Target, a phage portal protein: MSSLSAFLNPIKAENRKVCVSDRFQENGKTVPFVIRPIGQDENEQIIRKHTKKDKKGVEYFDRVAYNQELVAAAVVEPDLKSEELQKAYGVIGEAKLLTKMLYIGEYAELMQEVQELSGLDKDINDDIEEAKN

Starting minibinder, 63 residues: MSEADYLNLFLDAQFAYFDTGSAAPLDAMEAALRKLDEFGGDYSGYWRVYERSLRRYEARVRQ

The two are predicted to dock like this:
């Protein structure tokens, strides 16, 4: 008999520190980004935000914008909502701030860690996709 | 096609891989990366993203 208490008290994934670059330092020490897992409810909100309709009413999905917002939403540190930080990089908005802060390779590393922490990068357990009835 | 276009193709393929787990999206990711390399930027981070997916795919299909 499965216990209801197991579902009331799940083990939650912890935030993850990600060192995407040595360019971000405090007192000569590299400062990592800190990311959090994105829950399904929040993921669906971001999906809906970037699901648009053309003039025929046909839905289309802006995957690049979705991915950029997903990655930005997962960043806990630094605070991408900081007005001081956005002003320093000359942008408005968390997703655009992140793209201005990071070089191509740095962004790729952060993106992969966000996808992995939130379970989007499913791999060997894709047998689950094939075997689910 | 521009550098930005190939980056979009890479991302489209990546999410197709997330959805299907099949080899064709992985081939598309690699093709996009080979084109991105022609623009002179350092895409090694994106190559590592691809290689991690490829390793996980290969491990799964060997089982």
């Amino acid at each position: 008999m499965s216990s209801l208490s197991a579902f009331l008290n799940p083990i939650k994934a912890e935030n993850r520190k990600v060192c995407v670059s040595d360019r971000f330092q405090e007192n000569g020490k590299t400062v990592p980004f800190v990311i959090r897992p994105i829950g399904q409810d929040e993921n669906e909100q971001i999906i809906r935000k970037h699901t648009k309709k053309d003039k025929k009413g046909v839905e289309y999905f802006d995957r690049v914008a979705y991915n950029q917002e997903l990655v930005a939403a997962a960043v806990v540190e630094p605070d991408l909502k900081s007005e001081e930080l956005q002003k320093a990089y000359g942008v408005i908005g968390e997703a655009k701030l992140l793209t201005k802060m990071l070089y191509i390779g740095e962004y790729a590393e952060l993106m992969q860690e966000v996808q992995e922490l939130s379970g989007l990068d499913k791999d060997i357990n894709d047998d689950i996709e094939e075997a689910k009835n | 096609m521009s550098e930005a276009d190939y980056l979009n193709l890479f991302l489209d393929a990546q999410f197709a891989y997330f959805d299907t787990g099949s080899a064709a999206p992985l081939d598309a990711m690699e093709a996009a990366l080979r084109k991105l390399d022609e623009f002179g930027g350092d895409y090694s981070g994106y190559w590592r993203v691809y290689e991690r997916s490829l390793r996980r795919y290969e491990a799964r299909v060997r089982q």

The site is mostly helical, spanning target residues F61 to L70 and I104 to N125. The binder's first helix reaches both stretches, while its third helix lies along the latter. Every structure and binding effect described here is computed, not measured. Each round alters the current lead, the best design so far.

Binder F18, in the first helix, rests against target Q115, L120 and D121. Would F18K be a gain or a loss for binding? A predicted loss. The variant cannot be placed reliably, but a flexible, charged lysine may cover this patch less well than a flat ring.

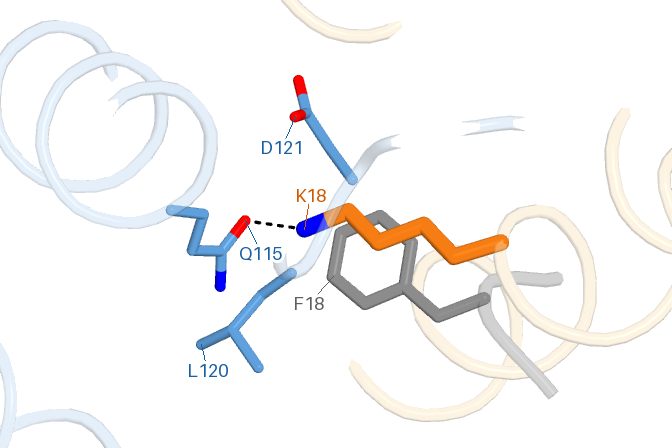
F18K beside target Q115, L120 and D121, with the old side chain gray, the new one orange and target residues blue. These views use one predicted model apiece and draw its polar contacts as dashes; the discussion ignores those that don't recur across predictions.

Is F18L, which offers the same target patch a leucine, predicted to be the better binder? No, it is predicted worse. Its placement is uncertain, though the result suggests that being hydrophobic is not enough here.

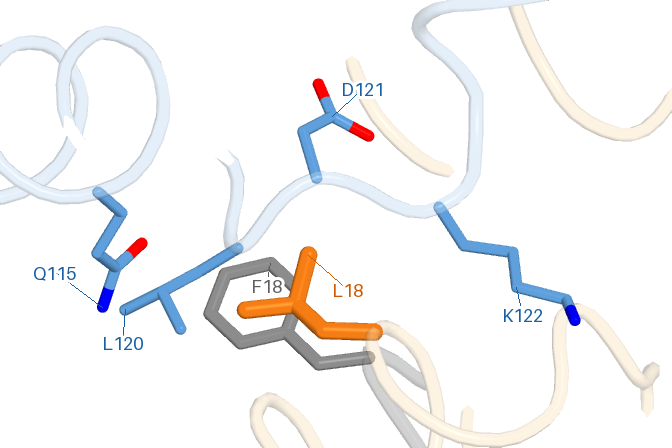
F18L with target Q115, L120, D121 and K122.

Would F18Q, trading that ring for a neutral amide, bind less well than the current lead? Yes, by prediction. No dependable contacts emerge, and the missing aromatic surface is again a plausible cause.

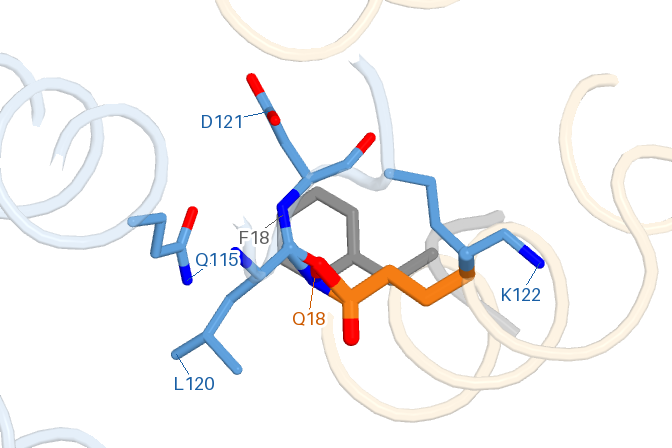
F18Q near target Q115, L120, D121 and K122.

Binder F15 lies against target R63 and Y66, and binder R60, in the third helix, meets target I124. Would F15E with R60K be a gain or a loss? A computed loss, so the starting design still leads. The complex is poorly defined. Removing the ring may cost packing, but neither substitution is tested alone.

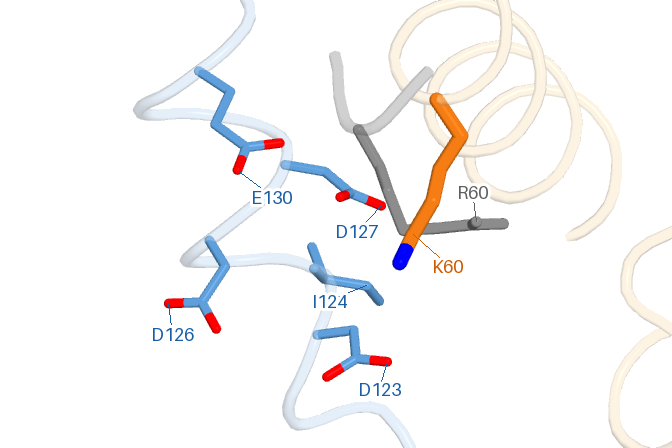
R60K with nearby target residues including I124, D126 and D127.

F15Y changes that same ring, while R52K replaces a third-helix arginine that touches target Q112 and forms a salt bridge with E116. Is this variant predicted to be the better binder? Yes, and both substitutions are carried forward. Y15 keeps the ring's contacts and adds hydrogen bonds to target N67 and Q115, while K52 retains only the salt bridge. The new hydroxyl plausibly helps by reaching those amides, although the pair shares the credit.

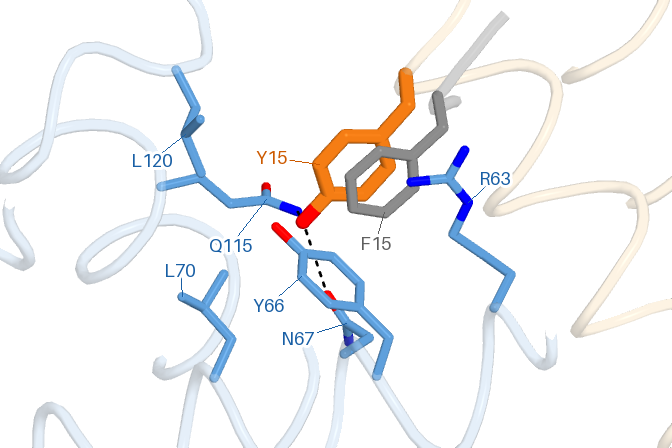
F15Y among target residues including R63, Y66, N67 and Q115.

Binder G41, in a loop, only grazes target I104. Would G41P bind less well than the current lead? No, it is predicted to bind far better, and it becomes the lead. Proline also just brushes I104, so contacts do not explain the gain. It may stiffen the loop in a shape suited to binding.

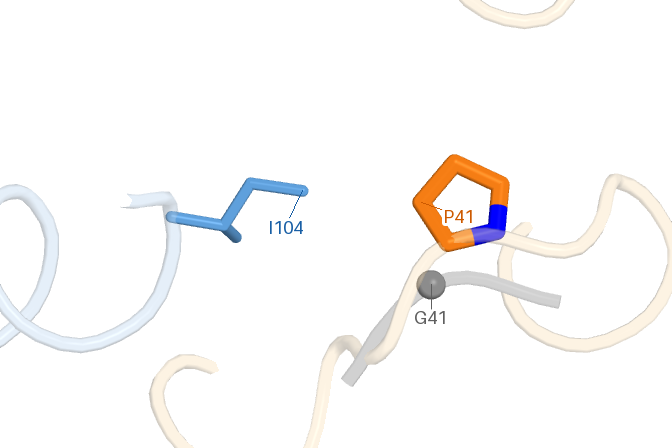
G41P next to target I104.

Binder N8 touches target V64 and hydrogen-bonds to the backbone of R63 and V64, while binder R56 forms salt bridges with target E116 and D121. Would N8W with R56H be a gain or a loss? A large predicted loss, with no trustworthy bound arrangement. Bulky tryptophan may disrupt the backbone bonds, and a shorter, mostly neutral histidine is unlikely to sustain the bridges.

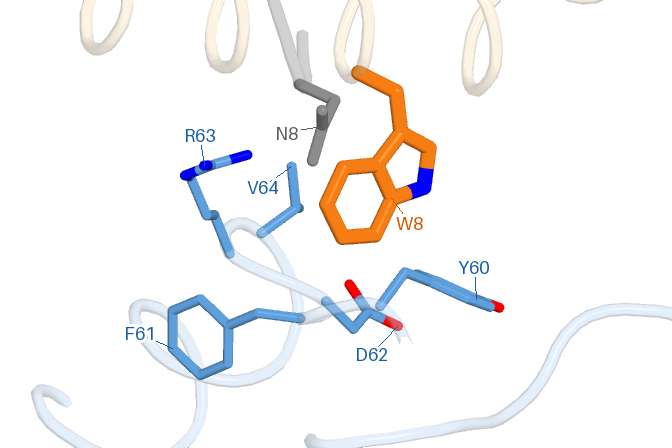
N8W beside target residues Y60 through V64.

In the binder's third helix, G45 skims target G105 and A108, and Y46 nestles against target I104, A108 and M111. Is G45F with Y46I predicted to be the better binder? No, far worse, and its position is unresolved. Crowding at 45, loss of the ring at 46, or both could be responsible.

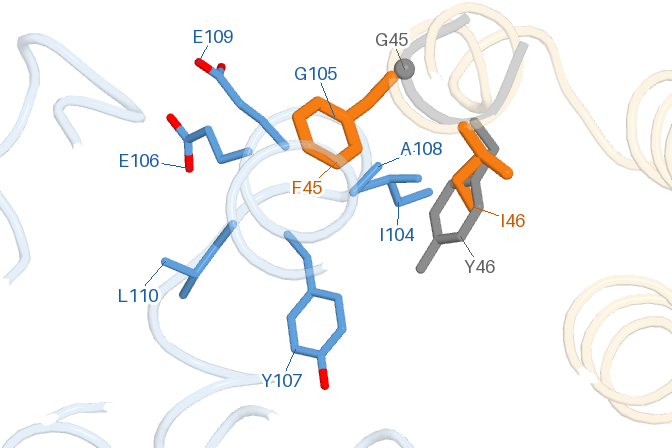
G45F and Y46I laid onto the earlier design's pose, with target I104 through L110.

Binder F18 still meets target Q115, L120 and D121. Would F18L, now made on the current lead, weaken binding? Yes, it is again predicted worse. This time leucine is modelled against the same residues, so the difference may lie in how fully it covers them.

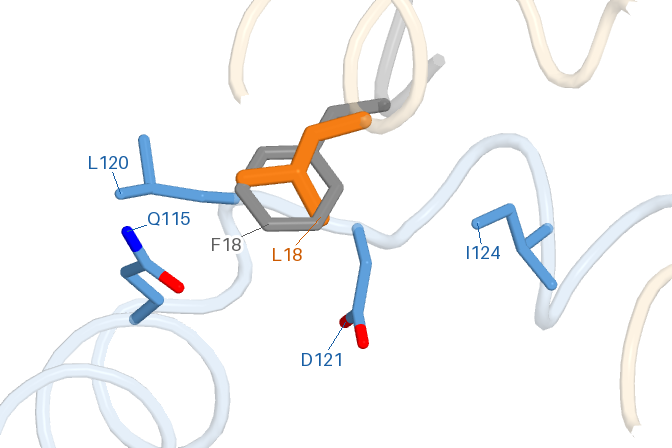
F18L with target Q115, L120, D121 and I124.

Y15F removes the hydroxyl bonded to target N67 and Q115, and F18I replaces the ring beside target L120. Together, are they a gain or a loss? A large computed loss. No reliable structure results, but giving up both hydrogen bonds and aromatic packing around target Q115 could explain it.

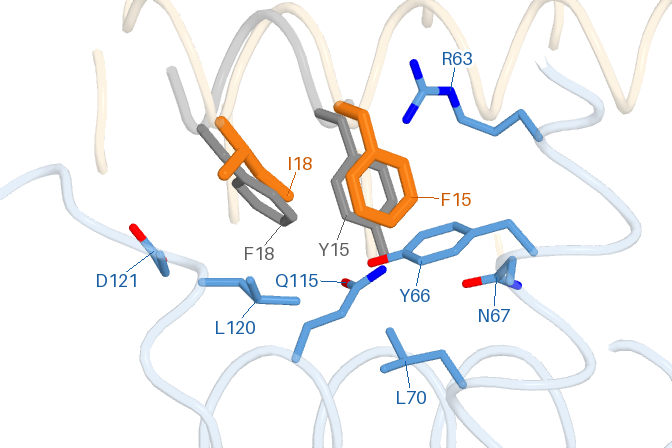
Y15F and F18I with target residues including Y66, N67, Q115 and L120.

Binder Q14 hydrogen-bonds to target Q115, and binder Y46 covers the target's nonpolar patch around A108. Is Q14F with Y46F predicted to be the better binder? No, it is predicted far worse, with no settled placement. Each substitution removes a polar group, and either removal could matter.

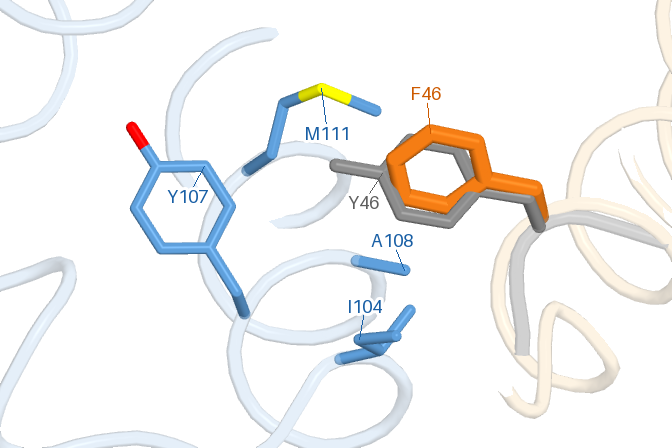
Y46F laid onto the earlier design's pose, near target I104, Y107, A108 and M111.

Would Y46W, enlarging the ring that sits against target I104, A108 and M111, bind less well than the current lead? Yes, weaker binding is expected. W46 still meets A108 and M111, but exchanges packing against I104 for a hydrogen bond to its backbone. Tyrosine's shape seems to fit this surface better.

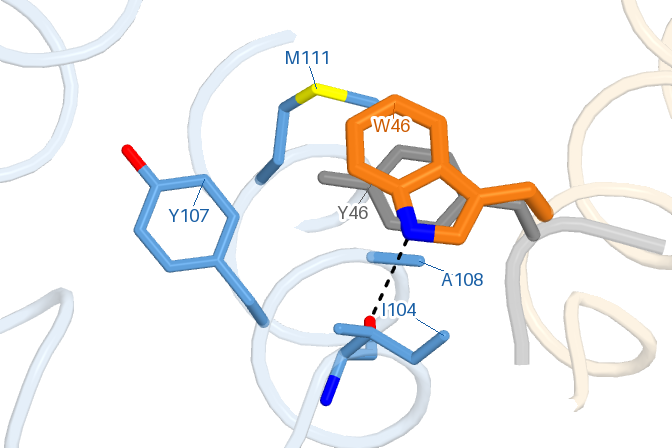
Y46W against target I104, Y107, A108 and M111.

Binder V49, a helical turn further on, contacts target A108, M111 and Q112. Would V49L be a gain or a loss? A predicted loss. Leucine keeps only Q112, and binder R56 loses its salt bridge to target E116. The longer side chain may fit poorly and nudge the helix.

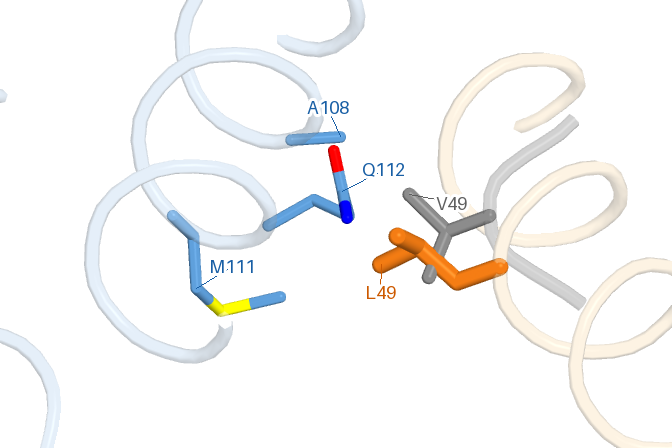
V49L with target A108, M111 and Q112.

Binder D12 lies against target R63 in a salt bridge, and binder loop residue G21 has only glancing contact with target I124. Is D12W with G21M predicted to be the better binder? No, far worse, and its contacts cannot be read with confidence. The lost charge pair is one possible cause, and the loop may also need glycine's flexibility.

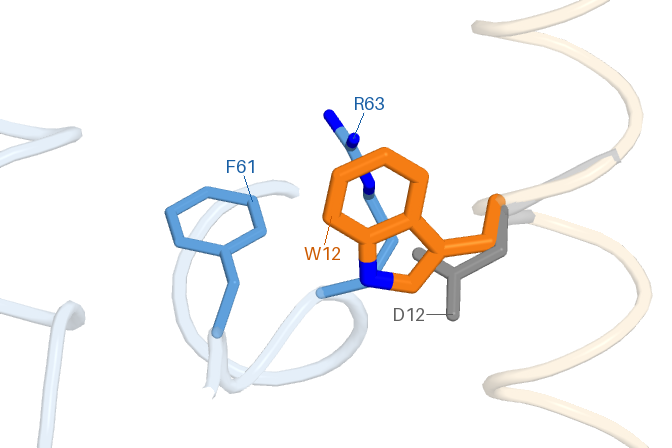
D12W laid onto the earlier design's pose, beside target F61 and R63.

F18R and Y46V replace the rings facing target L120 and A108, respectively. Would this variant bind less well than the current lead? Yes, much less well by prediction. It finds no convincing position, perhaps because aromatic packing disappears from separate parts of the site at once.

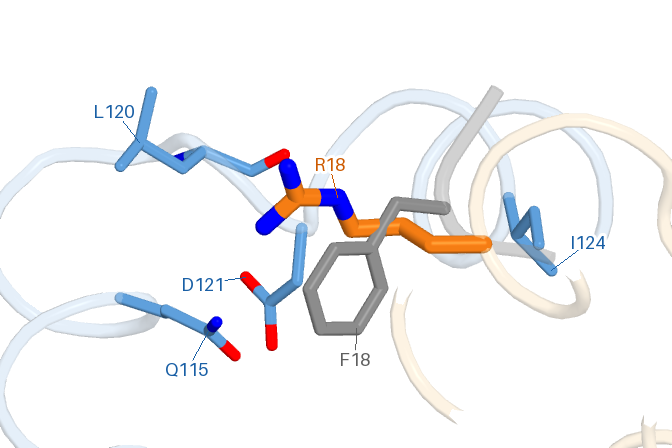
F18R near target Q115, L120, D121 and I124.

Binder A4, early in the first helix, makes no lasting contact with the target. Would A4Y be a gain or a loss? A predicted gain, and it joins the lead. Y4 lies against target D62 and V64 and hydrogen-bonds to D62, while binder P41 now settles against target I104. The larger side chain probably extends the interface to a surface alanine cannot reach.

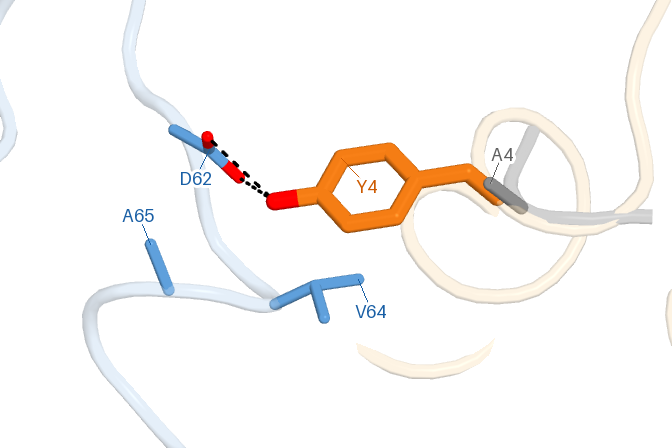
A4Y beside target D62, V64 and A65.

Binder Q14 and F18 both meet target Q115, by a hydrogen bond and by packing, respectively. Is Q14F with F18L predicted to be the better binder? No, it is predicted far worse. F14 touches target M111 and Q115 without the hydrogen bond, and L18 misses target L120. Binder Y15 gains packing against Q115, but binder P41 loses its hold on target I104. F18L alone costs less in earlier leads, which hints that Q14F adds to the damage.

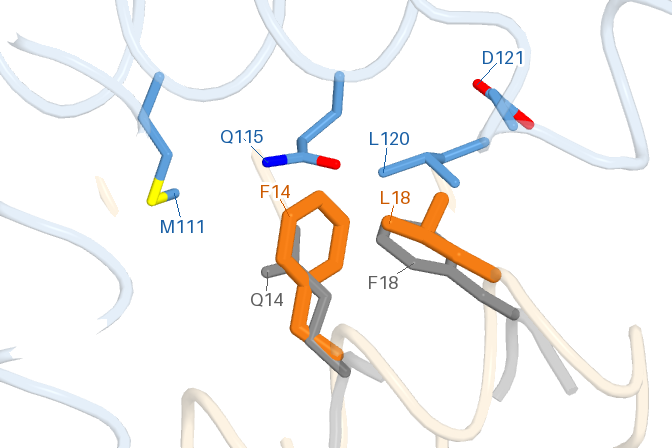
Q14F and F18L with target M111, Q115, L120 and D121.

The best design overall carries A4Y, F15Y, G41P and R52K, and is predicted to bind far better than the start: MSEYDYLNLFLDAQYAYFDTGSAAPLDAMEAALRKLDEFGPDYSGYWRVYEKSLRRYEARVRQ

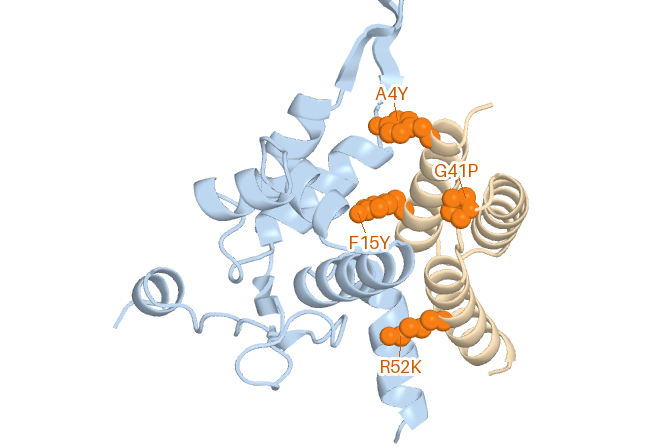
The whole final complex, with the target pale blue, the binder pale orange and side chains that differ from the start as orange spheres.

Against this target, the predictions favor aromatic residues along the binder's first helix: tyrosine at 4 for target D62 and V64, tyrosine at 15 for target R63, Y66, N67 and Q115, and phenylalanine at 18 for the patch around target L120. Among them, binder L11 supplies nonpolar contact, while binder N8, D12 and Q14 supply hydrogen bonds and a salt bridge, though these polar residues are changed only in paired substitutions.

Elsewhere on the binder, they favor proline at loop position 41, which joins Y43 beside target I104, and tyrosine at 46 with a compact valine at 49 over target A108 and M111. Positive side chains at 52 and 56 complement the acidic patch of target E116 and D121. The predictions argue against nonaromatic residues at 18 and extra bulk at 46 or 49 and, less certainly, against replacing the polar contacts or glycines 21 and 45 with large hydrophobic side chains.